# Side-chain choices for a minibinder against a C1q domain-containing protein

The starting design is an 85-residue minibinder that sits against the β-strands of a C1q domain-containing protein from Dreissena polymorpha.

Target: MANLDHTVEVLHVNQRIEFNNVMLNTGGGYSSSGLFIAPVSGTYLFAFSIHMNRYQQIFTQLMINGNPVNSAITESFSNYGDTQGTAVSIAYVNAGWHVWVEMFHDQQTRIEGSYGGSSFCGTLLA

Starting design: MEMLERIVPEVAKNLERQGEYGERSLSLSYTDKDGKPTDVDLRGKSLEELLEKIIKALEEMAKENKAPNKVIEAFKKQLEIAKSN

The binder's first strand pairs with the target backbone at T86, V88 and I90. Helix 1 runs from target L24 and T123 across to H51 and D82, helix 2 meets target I90, and helix 3 rests on target L45 and L125. All structures and binding effects described here are computed predictions rather than measurements.

## Trial 1: M1S

Binder M1, in the terminal loop, has no lasting contact with the target. Does M1S matter?

Result: Predicted binding is stronger, and M1S is carried forward in the running best. S1 has no lasting contact in this model either, so the contacts do not explain the gain.

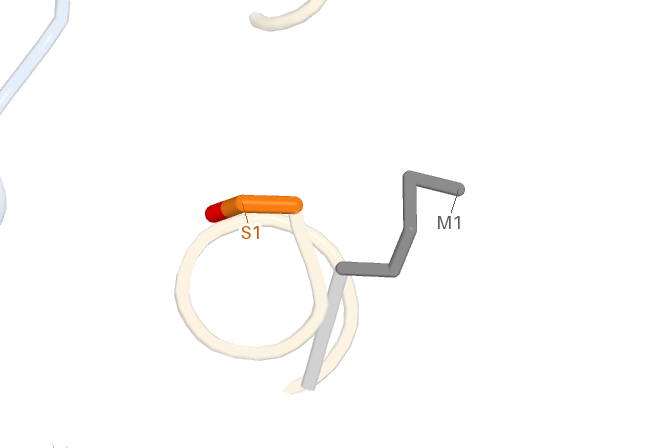
M1S, with the old side chain gray and the new one orange; target residues, blue in close-ups, are too distant to appear here. The close-ups each come from a single predicted structure, whose polar contacts are dashed; the text goes by what most predictions agree on, which may be fewer bonds.

## Trial 2: V11Y

Binder V11, on helix 1, just grazes target A47, V88 and C121. How does V11Y fare?

Result: This variant is a far poorer predicted binder than the running best. Y11 hydrogen-bonds to the backbone of target A47 and lies against A47, F48, T86 and C121. However, binder N14 loses target S49 and S119, and binder L15 loses T86, suggesting that the ring makes room at its neighbors' expense.

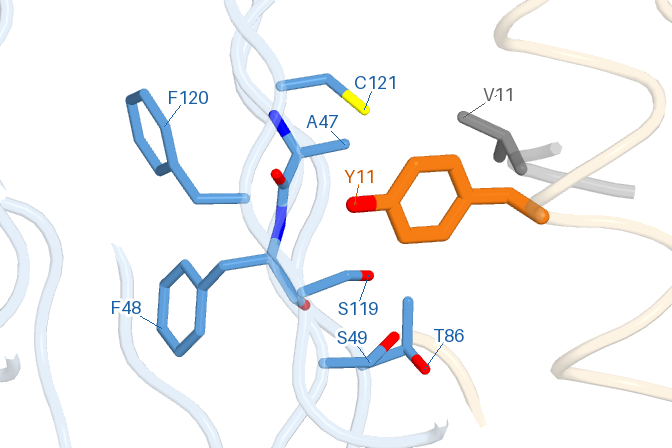
V11Y among target residues including A47, F48, T86 and C121.

## Trial 3: L26Y

On the binder's pairing strand, L26 rests against target T86 and V88. What follows from L26Y?

Result: Predicted binding is much weaker. Y26 keeps target T86 but loses V88, and new hydrogen bonds further along the strand do not compensate. Leucine probably fits this small nonpolar surface better than a long, flat ring does.

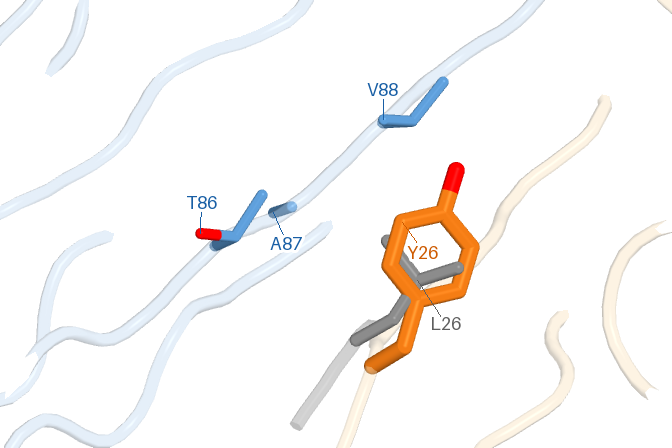
L26Y beside target T86, A87 and V88.

## Trial 4: Q18S

Binder Q18, on helix 1, touches target Q84 and hydrogen-bonds to T86. What does shortening it with Q18S do?

Result: Predicted binding is about the same, and Q18 stays. S18 makes no regular contact and binder Y21 loses several, while binder R17 now meets target Q84. The glutamine's interactions appear dispensable.

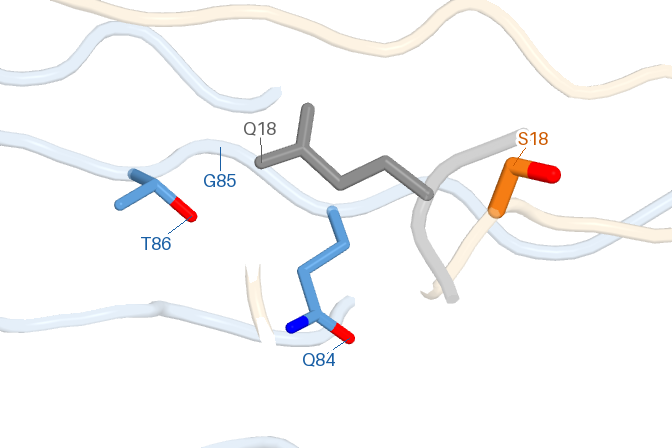
Q18S near target Q84, G85 and T86.

## Trial 5: V11M

V11M puts a flexible side chain where the binder's valine brushes target A47, V88 and C121. How does it compare with the running best?

Result: It is a poorer predicted binder. M11 presses against those residues and target L45, but binder N14 again loses target S49. As with tyrosine, added contact does not help, perhaps because there is little room beneath helix 1.

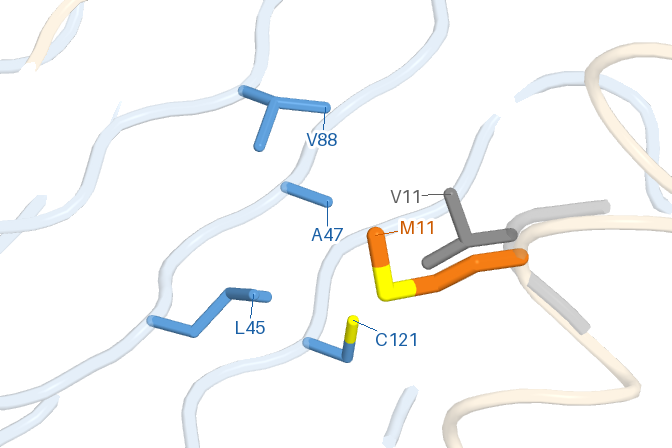
V11M with target L45, A47, V88 and C121.

## Trial 6: L26N

The binder's strand residue L26 covers target T86 and V88. What is the effect of L26N, similar in size but polar?

Result: The mutation makes predicted binding weaker. N26 hydrogen-bonds to the backbone of target T86, but leucine's packing is gone, and binder Q18 loses its contacts. Both replacements at position 26 give up target V88, which suggests that this nonpolar contact matters.

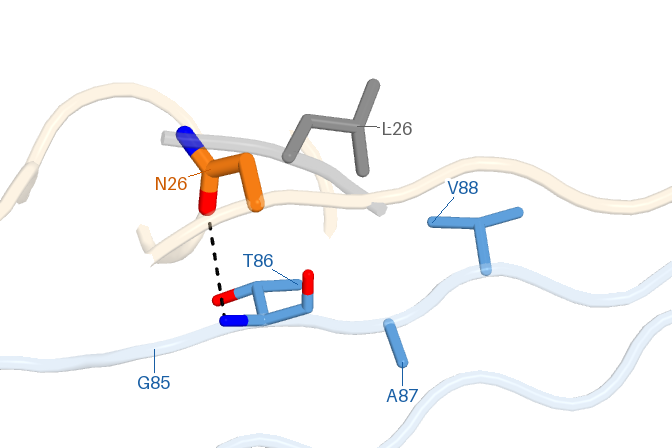
L26N alongside target G85, T86, A87 and V88.

## Trial 7: F75H

Binder F75, on helix 3, lies against target L45. How does the design respond to F75H?

Result: It becomes a far poorer predicted binder. H75 only skims target L45, with no other contact changes. The smaller, more polar ring is probably a worse partner for leucine, and it may also pack less well within the binder.

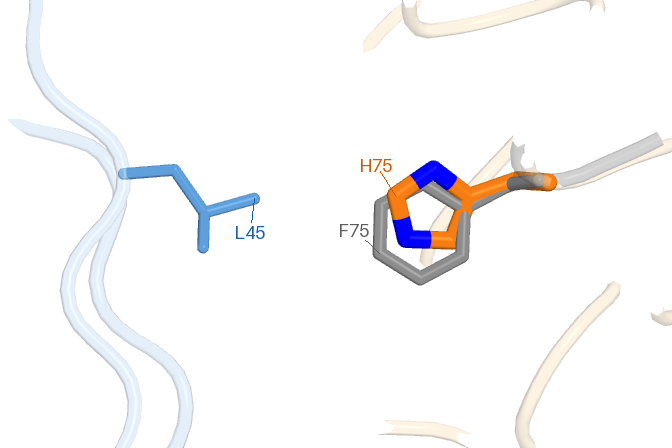
F75H next to target L45.

## Trial 8: R17M

From helix 1, binder R17 hydrogen-bonds to the backbone of target Y115. What happens with the uncharged R17M?

Result: Predicted binding is essentially unchanged, so R17 remains. M17 loses the hydrogen bond and only brushes target Y115. That bond may be worth little, since water can also satisfy a loop backbone.

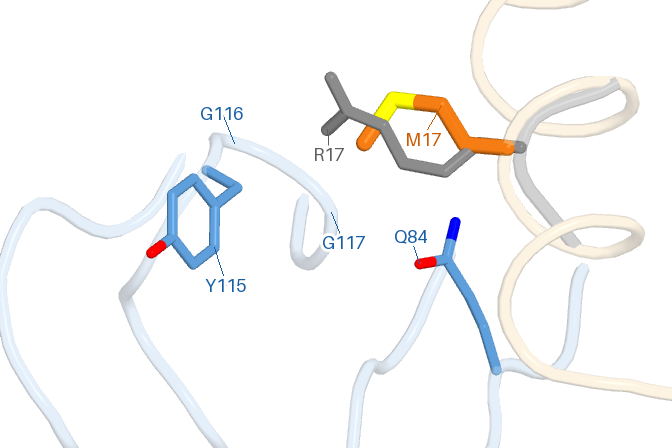
R17M near target Q84, Y115, G116 and G117.

## Trial 9: R6Y

Binder R6, early in helix 1, leans on target L24. Where does R6Y rank?

Result: Predicted binding is weaker than for the running best. Y6 still touches target L24, and binder Q18 gains a hydrogen bond to the backbone of target Q84. These contacts leave the decline unexplained.

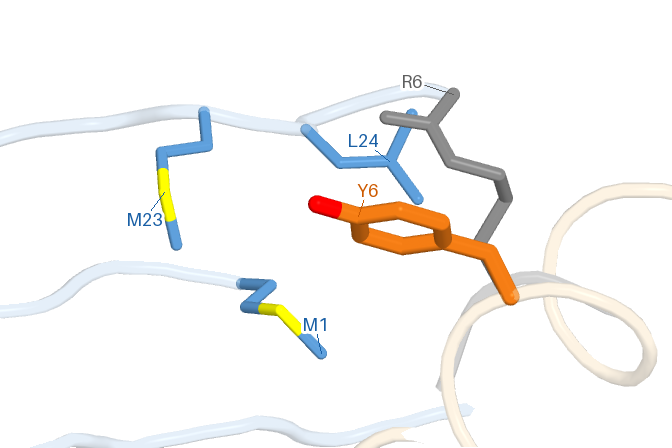
R6Y with target M1, M23 and L24.

## Trial 10: V71R

Binder V71, on helix 3, sits against target L125. What does V71R bring?

Result: The variant is a much poorer predicted binder. It cannot be placed reliably on the target, so its contacts are unknown. A long, charged side chain plausibly disrupts a close nonpolar fit.

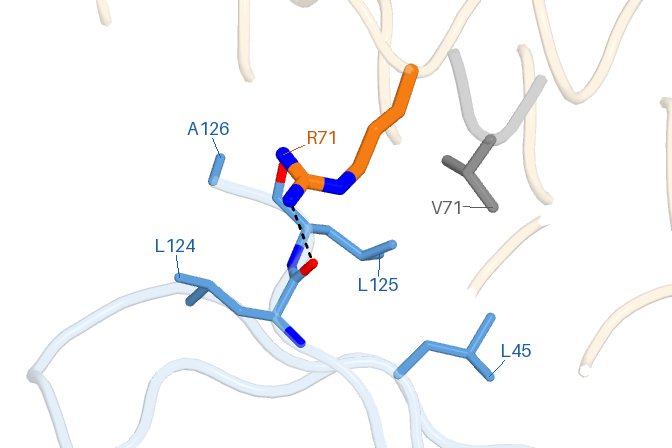
V71R shown with target L45, L124, L125 and A126.

## Trial 11: L28A

In the binder's pairing strand, L28 contacts target V88. What comes of trimming it with L28A?

Result: Predicted binding is far weaker. A28 scarcely reaches target N70 and V88, and binder Q18 and Y21 lose contacts around target Q84. The paired strands seem to need side-chain packing as well as backbone hydrogen bonds.

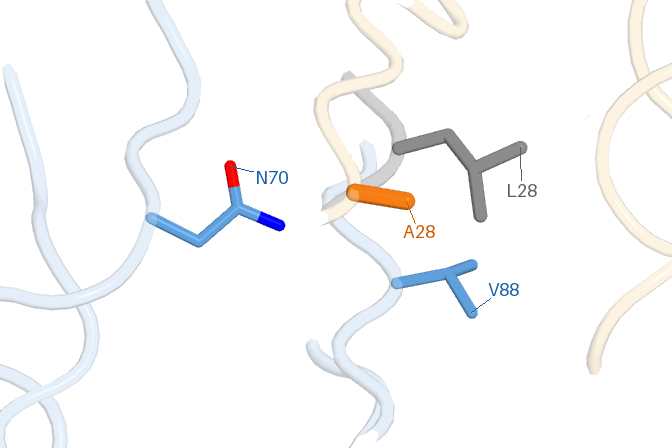
L28A beside target N70 and V88.

## Trial 12: P68I

Binder P68, on helix 3, touches target L125. How does P68I compare?

Result: This is a better predicted binder, and P68I joins M1S in the running best. I68 rests on target I90, while binder L4 picks up target L125 and binder I7 gains G122. Binder N14 and Q18 lose their hydrogen bonds to target S119 and T86, but the added nonpolar packing probably outweighs this.

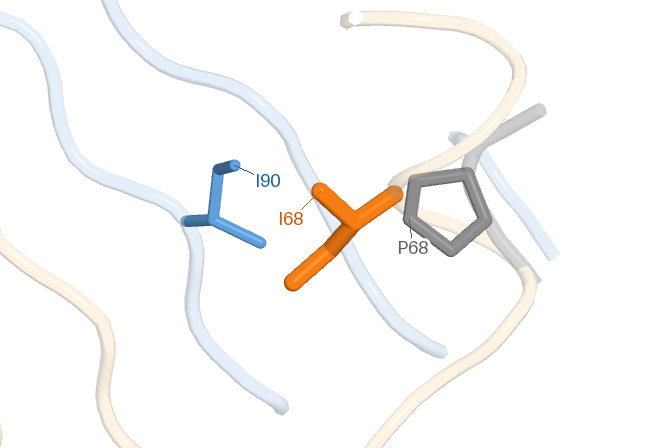
P68I near target I90, with the old binder laid onto the new pose.

## Trial 13: L15M

On helix 1, binder L15 meets target T86. Does L15M make a difference?

Result: Predicted binding stays level with the running best, which keeps L15. M15 only grazes target T86, while binder I7 gains target L45. The two changes may offset each other.

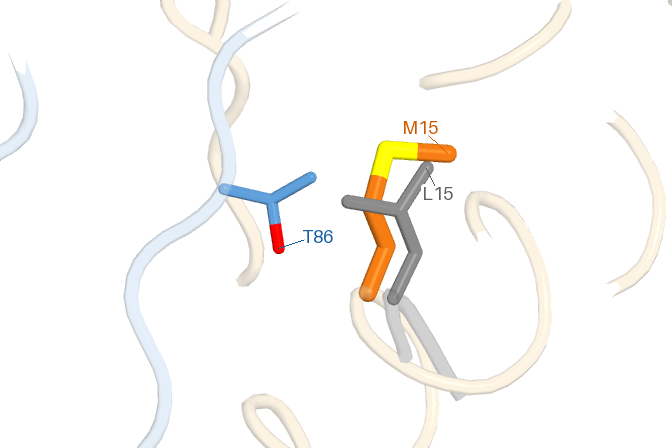
L15M next to target T86.

## Trial 14: Y21N

Binder Y21, on helix 1, now lies across target G81, D82 and T83. What is the outcome of Y21N?

Result: There is little change in predicted binding, and Y21 is retained. N21 trades the ring's packing for a hydrogen bond to the backbone of target D82. This polar patch apparently accepts either interaction.

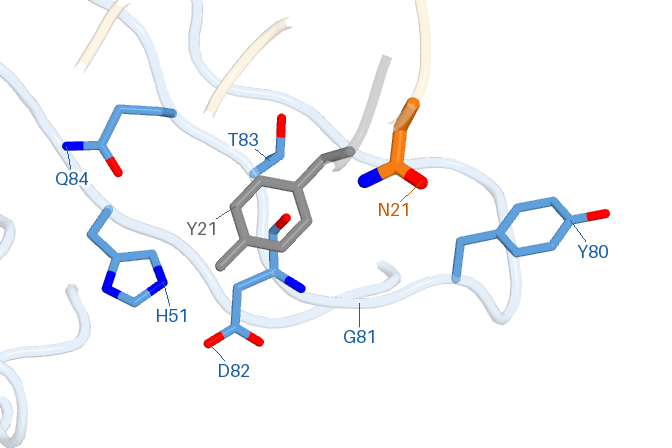
Y21N with target H51 and Y80 through Q84.

## Trial 15: R6K

Binder R6 still rests on target L24. How does R6K, which keeps the positive charge, perform?

Result: It is a comparable predicted binder, and the mutation is not kept. K6 also touches target L24, presumably using its hydrocarbon stem much as arginine does.

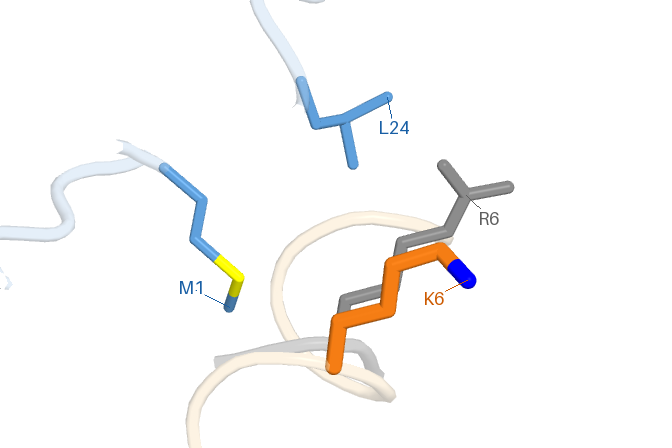
R6K beside target M1 and L24.

## Trial 16: R6F

R6F places a nonpolar ring where the binder's arginine meets target L24. What does that do?

Result: Predicted binding holds about steady, and R6 stays. F6 keeps target L24, while binder I7 loses target G122. Charge seems unnecessary here. Tyrosine was tried before P68I, so its poorer showing cannot be pinned on its hydroxyl group alone.

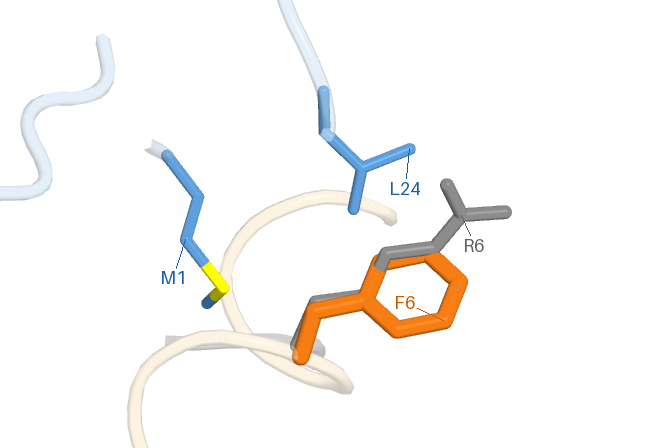
R6F beside target M1 and L24.

## The best design

The best design carries M1S and P68I and is a far better predicted binder than the start.

Final design: SEMLERIVPEVAKNLERQGEYGERSLSLSYTDKDGKPTDVDLRGKSLEELLEKIIKALEEMAKENKAINKVIEAFKKQLEIAKSN

In its confidently modelled interface, strand pairing extends through binder T31 to target Y92. Binder S1 now hydrogen-bonds to target T123, a contact not seen when that mutation was made.

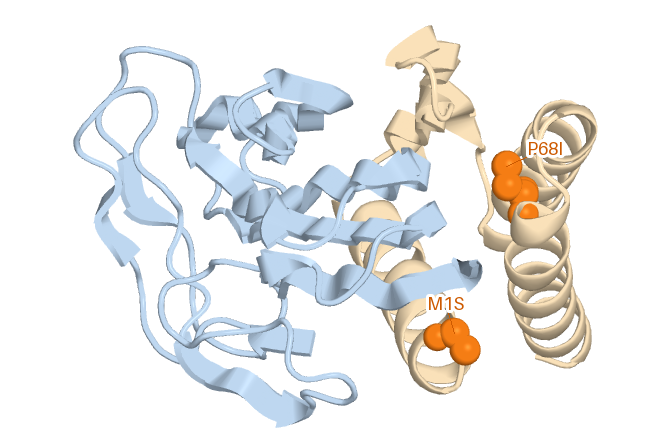
The final complex, with the target pale blue, the binder pale orange and the side chains changed by M1S and P68I as orange spheres.

## What this target wants from a binder

The predictions favor a binder strand paired along target T86 to Y92, with leucines at binder positions 26 and 28 covering target V88. On helix 3 they favor nonpolar side chains: isoleucine at 68 against target I90, valine at 71 against target L125, and phenylalanine at 75, although its earlier contact with target L45 is not evident in the final model. A compact valine suits binder position 11, and serine is preferred to methionine at position 1.

Binder positions 15, 17, 18 and 21 each tolerate the one replacement tried, and position 6 accepts lysine or phenylalanine, though tyrosine fares worse. The predictions disfavor bulk at 11, tyrosine or asparagine at 26, alanine at 28, arginine at 71 and histidine at 75. Overall, predicted binding appears to depend more on well-fitted nonpolar packing around the paired strands than on individual side-chain hydrogen bonds.